# Fitting an antibody Fv to ribosomal protein bL12

A binder at this site on large ribosomal subunit protein bL12 from *Xylella fastidiosa* faced a mixed surface. Charged side chains lay among hydrophobic ones on helices beside a glycine-containing loop, so burying one kind risked stripping water from the other.

Target: MSLTNEKIVEAIAEKSIMEVMELVKAIEDRFGVSAAAPVMVSGSAAAAAPVEEQTEFTVTLKEAGAKKVEVIKAVRAVTGLGLKEAKDLTEAGGILKEAVSKEEAEKIKKELEAAGATVEVK

Starting antibody Fv: VH: EVQLVQSGAEVKKPGESLKISCKGSGYTSTGYNIGWVRQMPGKGLEWMGIINIGDSSIRYSPSFQGQVTISADKSITTAYLQWSSLKASDTAMYYCARVDDGGDKFYWGQGTLVTVSS VL: DIVMTQTPLSSPVTLGQPASISCRSSQSLGYEDVPAQLSWLQQRPGQPPRLLIYDASNRDSGVPDRFSGSGAGTDFTLKISRVEAEDVGVYYCMQNYQQPFTFGGGTKVEIK

Here is the predicted structure of the unmutated complex.
Amino acid sequence: MSLTNEKIVEAIAEKSIMEVMELVKAIEDRFGVSAAAPVMVSGSAAAAAPVEEQTEFTVTLKEAGAKKVEVIKAVRAVTGLGLKEAKDLTEAGGILKEAVSKEEAEKIKKELEAAGATVEVK
Amino acid sequence: EVQLVQSGAEVKKPGESLKISCKGSGYTSTGYNIGWVRQMPGKGLEWMGIINIGDSSIRYSPSFQGQVTISADKSITTAYLQWSSLKASDTAMYYCARVDDGGDKFYWGQGTLVTVSS
Amino acid sequence: DIVMTQTPLSSPVTLGQPASISCRSSQSLGYEDVPAQLSWLQQRPGQPPRLLIYDASNRDSGVPDRFSGSGAGTDFTLKISRVEAEDVGVYYCMQNYQQPFTFGGGTKVEIK
């Protein structure tokens, strides 16, 4: 027997405000989301400003891990540095790329992590 | 396939400024490094420096530090080599070279001949 | 700076005969199991440099198999098994181990 939206609404309508708040929290916890209303201000026809999305990212090498030579090769692929410079960067950690798209940053992160490195994208 | 196209030959007098270009096409996100190389008439190759087009970070060879300016315009995938005041000794062929994604292969532009004579 | 010493300065060869070019670096160009950071370039008369060999021994795409590179550490060799007329030009070794990158002085290959 399937549970229709109408029956769900009827069950919710029988609950107190406190019980509904507890239900909202349980839903948020289960799905890892916030159920906050998208429009809560008088005059919402003006619409809330779009949330600005970050468009430029910095990729930073935090730690090389156990496979140092593989990380050095990956750092060279990302930076174009000579082998010695890439080795020095791998050992010290630091910025691999700046001002790149989210897609580029995640690709670089994935490549470095596949080599065993710990990488931060901010 | 990445291709490098350099600006055309230049004939200049001492004391003039000059900016030559190297435009790339087909760059990947990891292949943004362009080196500049000088070849004086009848001579070998000399590394001048390298720029990352994406973040404009630059490393000059010590011999060229302060003698030229390397720069880039990311929006058109172009690197530049610039003199504020040319000397007759700047007469040379100038090549740009792209470092591939592996960091171990260098692919060369066609060259820009710069002639500086009084 | 890493000094690259290239010999001979000139290599006149008879068509169809082998040529061998030596390059010595002032320090090792490798690190553990990473190949030596040594390239061989060909510059035909009036043309830009062309990549032949990278990582000491790997031929670039489209390079004929008569070209081969070998060596490790500080000593490297480019061999042309049978020289053809189109092989005339100047050959350079180049290190990309450490900046500034540096070149050998060049070897002119010519048909005698």
């Amino acid at each position: 027997m399937s549970l229709t939206n109408e029956k769900i609404v009827e069950a919710i309508a029988e609950k107190s405000i406190m019980e509904v708040m507890e239900l909202v929290k349980a839903i948020e916890d289960r799905f890892g989301v916030s159920a906050a209303a998208p429009v809560m201000v008088s005059g919402s026809a003006a619409a809330a400003a779009p949330v600005e999305e970050q468009t430029e990212f910095t990729v930073t090498l935090k730690e090389a891990g156990a496979k140092k030579v593989e990380v050095i090769k990956a750092v060279r692929a990302v930076t174009g540095l000579g082998l010695k410079e890439a080795k020095d960067l791998t050992e010290a950690g630091g910025i691999l790329k700046e001002a790149v798209s989210k897609e580029e940053a995640e690709k670089i992160k994935k490549e470095l992590e596949a080599a065993g490195a710990t990488v931060e994208v901010k | 396939e990445v291709q490098l196209v350099q600006s055309g030959a230049e004939v200049k007098k001492p004391g003039e400024s000059l900016k030559i270009s190297c435009k790339g096409s087909g760059y990947t996100s990891t292949g943004y490094n362009i080196g500049w190389v000088r070849q004086m008439p009848g001579k070998g190759l000399e590394w001048m420096g390298i720029i990352n087009i994406g973040d404009s970070s630059i490393r000059y060879s010590p011999s060229f530090q302060g003698q030229v300016t390397i720069s880039a315009d990311k929006s058109i995938t172009t690197a530049y080599l610039q003199w504020s005041s040319l000397k007759a000794s700047d007469t040379a062929m100038y090549y740009c070279a792209r470092v591939d994604d592996g960091g171990d292969k260098f692919y060369w532009g066609q060259g820009t001949l710069v002639t500086v004579s009084s | 700076d890493i000094v690259m010493t290239q010999t001979p300065l000139s290599s006149p060869v008879t068509l169809g005969q082998p040529a061998s070019i030596s390059c010595r670096s002032s320090q090792s160009l490798g690190y553990e199991d990473v190949p030596a950071q040594l390239s061989w370039l060909q510059q035909r008369p009036g043309q830009p440099p062309r990549l032949l060999i990278y990582d000491a021994s790997n031929r670039d795409s489209g390079v004929p198999d008569r070209f081969s590179g070998s060596g490790a550490g500080t000593d490297f060799t480019l061999k042309i098994s049978r020289v053809e007329a189109e092989d005339v030009g100047v050959y350079y070794c180049m290190q990309n181990y450490q900046q500034p990158f540096t070149f050998g002085g060049g070897t002119k290959v010519e048909i005698k």

All structures were modeled, and the effects on binding were estimates that no experiment had tested. Numbering is sequential along each chain. Antibody residues are marked VH or VL, and unmarked residues belong to the target. Each mutant was compared with the parent sequence, the best design up to that point.

## CDR-H1 and the surrounding loops

The first mutant, VH Y32L with VL V34I, was predicted to be harmless. VL Ile34 reached Val69 and Lys73 in addition to Leu83, while VH position 32 still had no steady partner. The pose shifted and CDR-L3 lost hydrogen bonds to Leu83 and Glu85, perhaps offsetting the extra packing. Neither swap was kept.

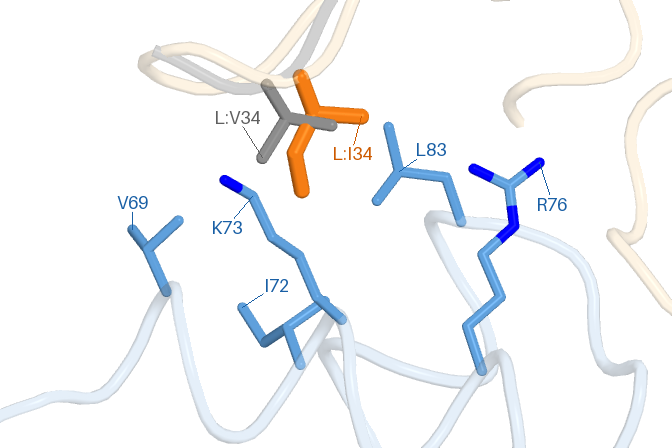
VL V34I is shown near target Val69, Lys73 and Leu83, with the old side chain gray, the new one orange and the target blue. In every panel, a dashed line is a polar contact in that particular model; the text follows the consensus of the predictions, so the two can differ.

Pairing VH T30V with VH G102Y left predicted affinity about the same. VH Val30 traded glancing contacts for a backbone hydrogen bond to Lys97, and VH Tyr102, despite its bulk, only grazed Arg76, as glycine had. The parent sequence stayed.

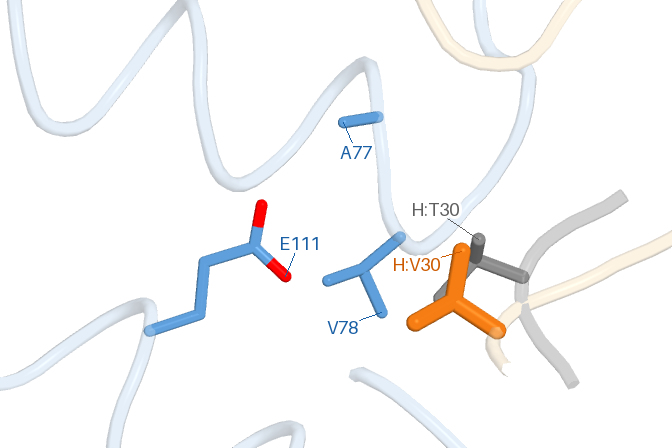
VH T30V is shown with target Ala77, Val78 and Glu111.

The calculation was also indifferent to VH T30W with VH R59H, which were set aside. The tryptophan spread over Ala77, Val78, Lys107, Ile108 and Glu111, while the histidine, like arginine, only brushed Leu81. Covering more surface brought no clear benefit.

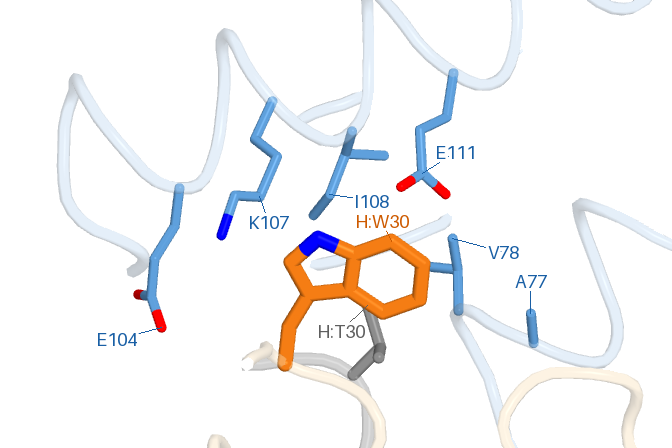
VH T30W appears beside target Ala77, Val78, Lys107 and Ile108.

## CDR-L3 and CDR-H2

VL N96V with VL F101E was expected to hurt and was discarded. VL Val96 gained a backbone hydrogen bond to Arg76, but VL Glu101 lost the phenylalanine's contact with Gly82. Glycine leaves backbone exposed for a ring to rest on, a role that a carboxylate probably filled poorly.

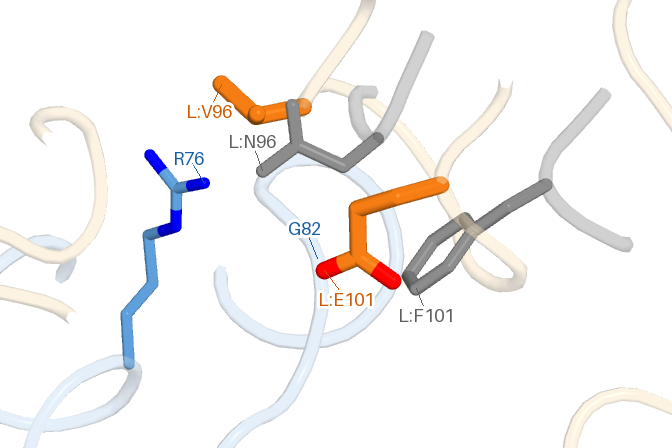
VL N96V and F101E are shown with target Arg76 and Gly82.

The mutant carrying VH G54Y and D55H was predicted to bind more tightly and became the parent sequence. Neither position had held a steady contact. Now VH Tyr54 leaned on Lys107, while VH His55 lay against Val78 and Ile108 and made a backbone hydrogen bond to Lys97. The enlarged interface plausibly explained the gain, although neither swap was tested alone.

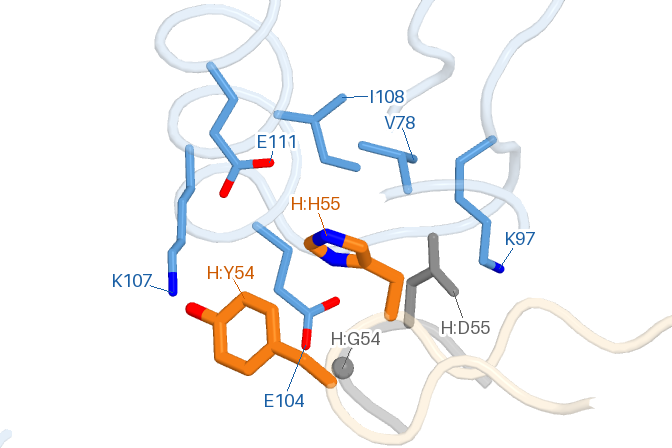
VH G54Y and D55H appear near target Val78, Lys97, Lys107 and Ile108, with the old binder laid onto the new pose.

Predicted affinity was lower with VH Y54S and H55D, so both were dropped. The serine hydrogen-bonded to Lys97 and Glu104, and the aspartate formed a salt bridge with Lys97. These polar links apparently could not replace the rings' packing, and VH Asn33 and VH Asn52 also lost their bonds to the Ala77 backbone.

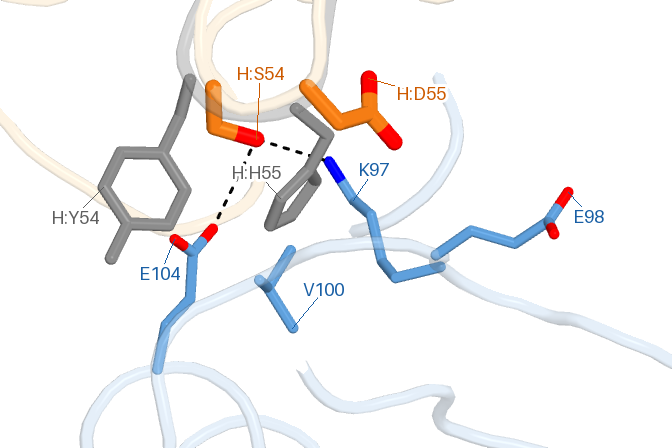
VH Y54S and H55D appear near target Lys97 and Glu104, with the old binder laid onto the new pose.

VL Q98K with VL Q99R was disfavored by the calculation and left behind. VL position 98 remained marginal, while VL Arg99 gained a salt bridge with Glu85 but gave up glutamine's bond to the Gly80 backbone. VL Tyr31 also lost its hydrogen bonds to Lys68 and Glu91. Extra positive charge near Lys84 may have been costly.

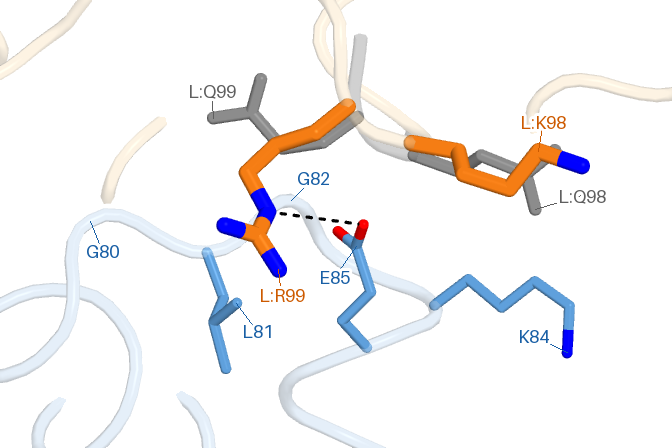
VL Q98K and Q99R are shown with target Gly80, Lys84 and Glu85.

VH S57D with VH R59I was predicted to be neutral and was not adopted. The aspartate added a salt bridge with Lys97, whereas the isoleucine loosened the contact with Leu81, and VL Tyr31 again lost its hydrogen bonds. Gains and losses may have cancelled.

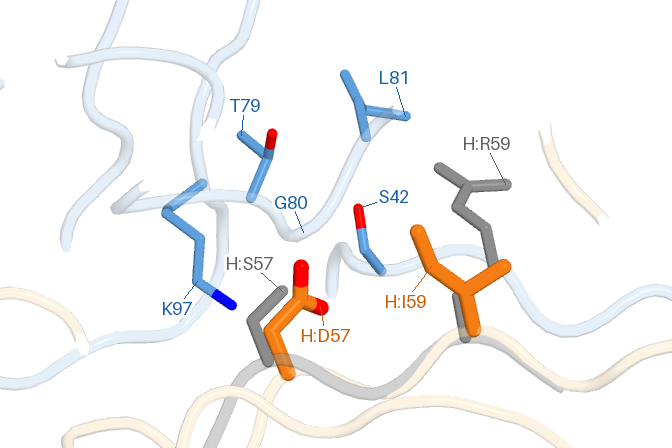
VH S57D and R59I appear near target Leu81 and Lys97, with the old binder laid onto the new pose.

Combining VH D100L with VL Q99L was expected to help, and both swaps entered the parent sequence. VL Leu99 gave up the bond to Gly80 but settled against Leu81 and kept its contacts with Glu85. VH Arg59 gained a bond to the Thr79 backbone. Pairing two leucines offered a plausible explanation, though VH position 100, without a steady contact before or after, could have contributed indirectly.

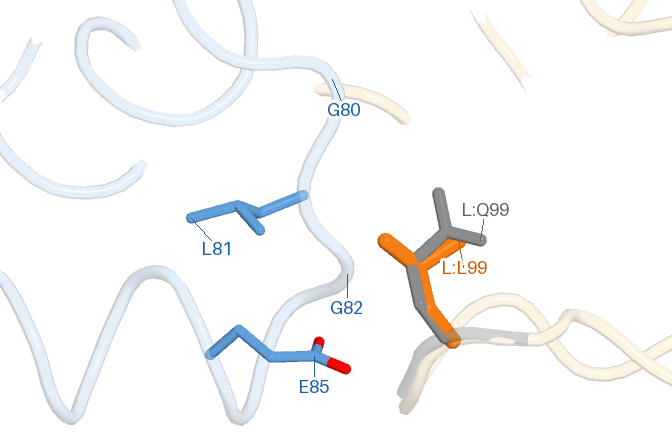
VL Q99L is shown with target Gly80, Leu81 and Glu85.

## Around the Gly80 to Gly82 loop

With VL E32D and F101L, the Fv was predicted to bind more weakly, and the parent sequence stood. The shorter aspartate lost a faint contact with Lys68, leucine failed to hold Gly82, and VH Gly103 lost its bond to Arg76. The result suggested that hydrophobicity alone could not replace the flat ring of VL Phe101.

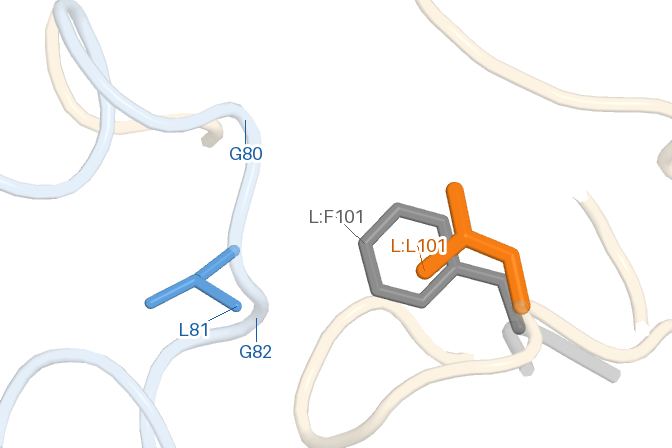
VL F101L appears beside target Gly80, Leu81 and Gly82.

VH I50T with VH Y54F made little predicted difference and was not retained. Threonine lost isoleucine's contact with Gly80, apparently at small cost. By then VH Tyr54 only skimmed Glu104, as did phenylalanine, so its hydroxyl seemed dispensable.

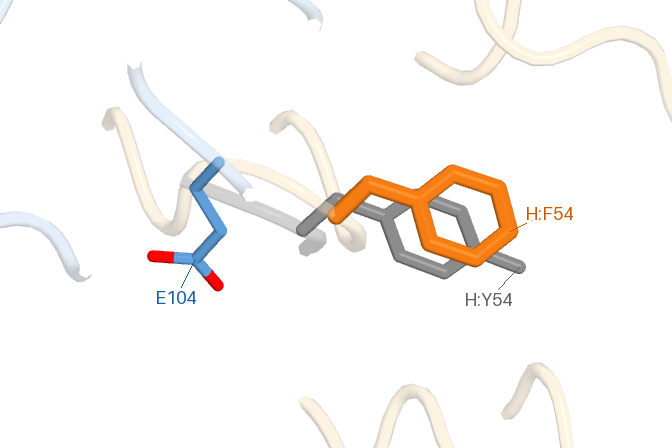
VH Y54F is shown with target Glu104.

Predicted affinity was higher with VH S29Q and R59H, which were carried forward. Glutamine lost serine's backbone hydrogen bond to Lys107, histidine kept arginine's contacts with Thr79 and Leu81, and VH Ser57 gained packing against Thr79. These contacts did not readily explain the gain, and VH R59H had earlier been part of a neutral pair.

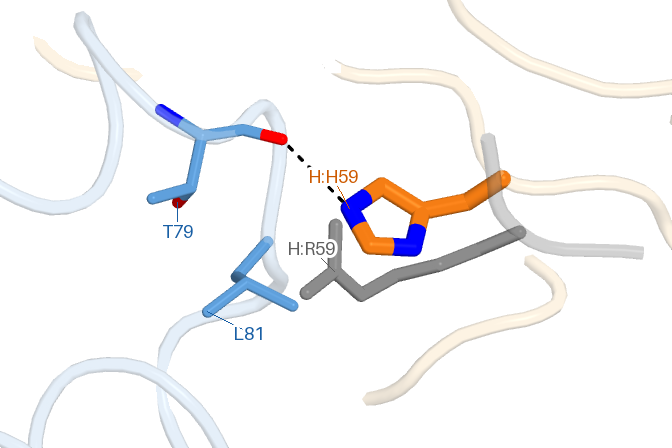
VH R59H appears beside target Thr79 and Leu81.

VL P35F with VL Y97L was predicted to be very harmful and was rejected. The phenylalanine gained only a slight contact with Leu83, while leucine preserved tyrosine's backbone bonds and packing with Leu83 and Lys84. The damage may have been indirect: removing a rigid proline and an aromatic ring could have unsettled the loops, and VL Tyr31 did lose its hydrogen bonds.

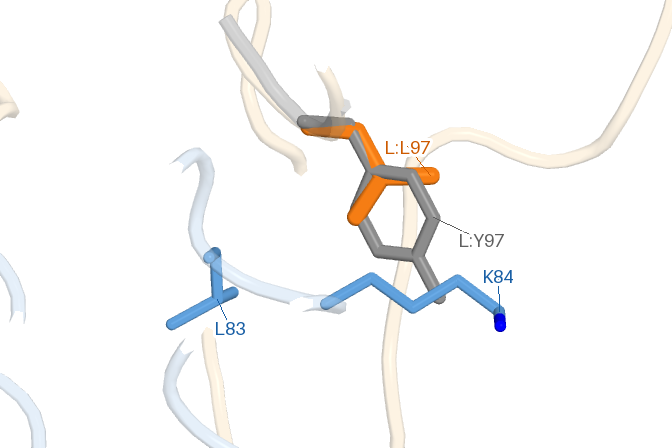
VL Y97L is shown with target Leu83 and Lys84.

The calculation strongly disfavored VH S56Q with VL L99R, and neither was kept. Glutamine lost a faint contact with Lys97, while arginine added a salt bridge with Glu85. That charge pair apparently failed to repay losses elsewhere, as VH Ile50, VH Asn52 and VH His55 lost contacts with Gly80, Ala77 and Val78, respectively.

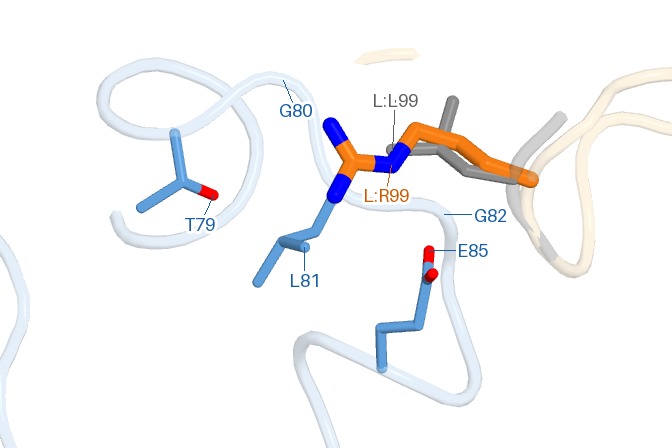
VL L99R appears beside target Leu81 and Glu85.

## Around Arg76 and Ala77

VH N33H with VL Q37I was expected to hurt severely and was discarded. The asparagine had hydrogen-bonded to the backbone of Arg76 and Ala77, and the glutamine had bonded to Arg76 while resting on Leu83. Disturbing this network was a plausible cause, but the mutant could not be placed reliably enough to read its contacts.

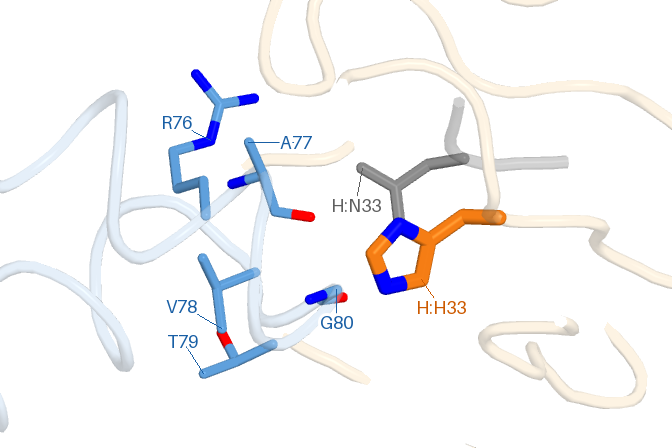
VH N33H is shown with target Arg76 and Ala77.

The mutant with VH D101M and VL L99Y was predicted to bind much more weakly, leaving the parent sequence in place. Methionine made a backbone hydrogen bond to Arg76 where aspartate had grazed Lys73, and tyrosine added a bond to the Gly80 backbone. However, the pose shifted, perhaps to accommodate the larger side chains, and VH Asn33 and VH Asn52 lost their bonds to Ala77.

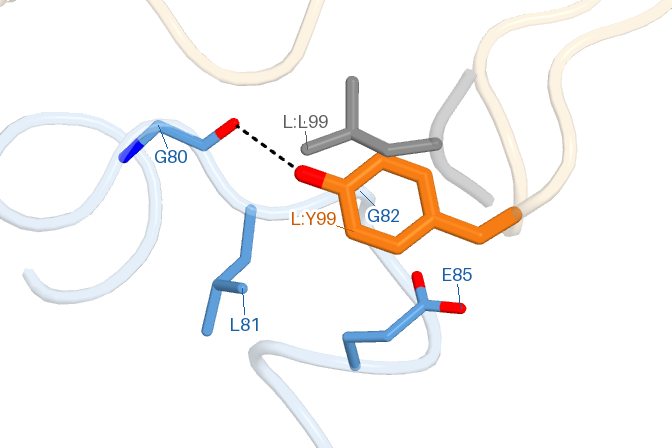
VL L99Y appears beside target Gly80, Leu81 and Glu85.

## The whole interface

The best design carried VH S29Q, G54Y, D55H, R59H and D100L with VL Q99L. It was predicted to bind far more tightly than the starting Fv, with moderate confidence in the modeled interface.

Final design: VH: EVQLVQSGAEVKKPGESLKISCKGSGYTQTGYNIGWVRQMPGKGLEWMGIINIYHSSIHYSPSFQGQVTISADKSITTAYLQWSSLKASDTAMYYCARVLDGGDKFYWGQGTLVTVSS VL: DIVMTQTPLSSPVTLGQPASISCRSSQSLGYEDVPAQLSWLQQRPGQPPRLLIYDASNRDSGVPDRFSGSGAGTDFTLKISRVEAEDVGVYYCMQNYQLPFTFGGGTKVEIK

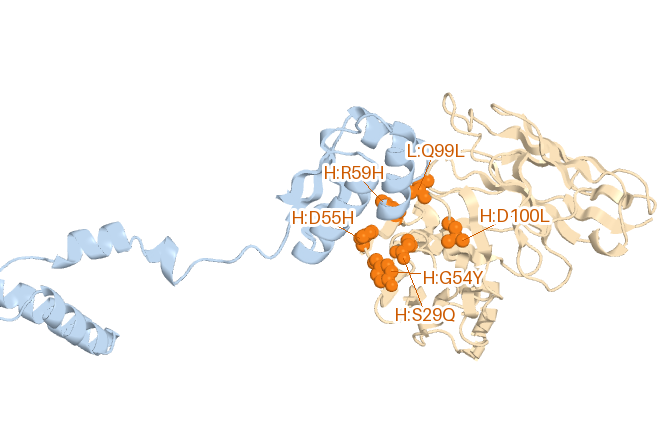
The final complex is shown with the target pale blue, the binder pale orange and side chains that differ from the start as orange spheres.

The predictions favored a polar network along the target's Arg76 to Thr79 stretch. VH Asn33, VH Asn52 and VH His59 bonded to its backbone, while VL Gln37 and the backbones of VH Gly102 and VH Gly103 held Arg76.

Around that network, they favored close-fitting rings and aliphatic side chains: VH His55 on Val78 and Ile108, VL Leu99 on Leu81, VL Phe101 on Gly82, and VL Tyr97 on Leu83 and Lys84. VL Tyr31 added hydrogen bonds to Lys68 and Glu91.

Because swaps came in pairs, individual preferences remained inferences. The calculations nevertheless argued against arginine or tyrosine at VL position 99, removing the CDR-L3 aromatic rings, and replacing the amides of VH Asn33 and VL Gln37 together. No swap that added a salt bridge to Glu85 or Lys97 came with higher predicted affinity.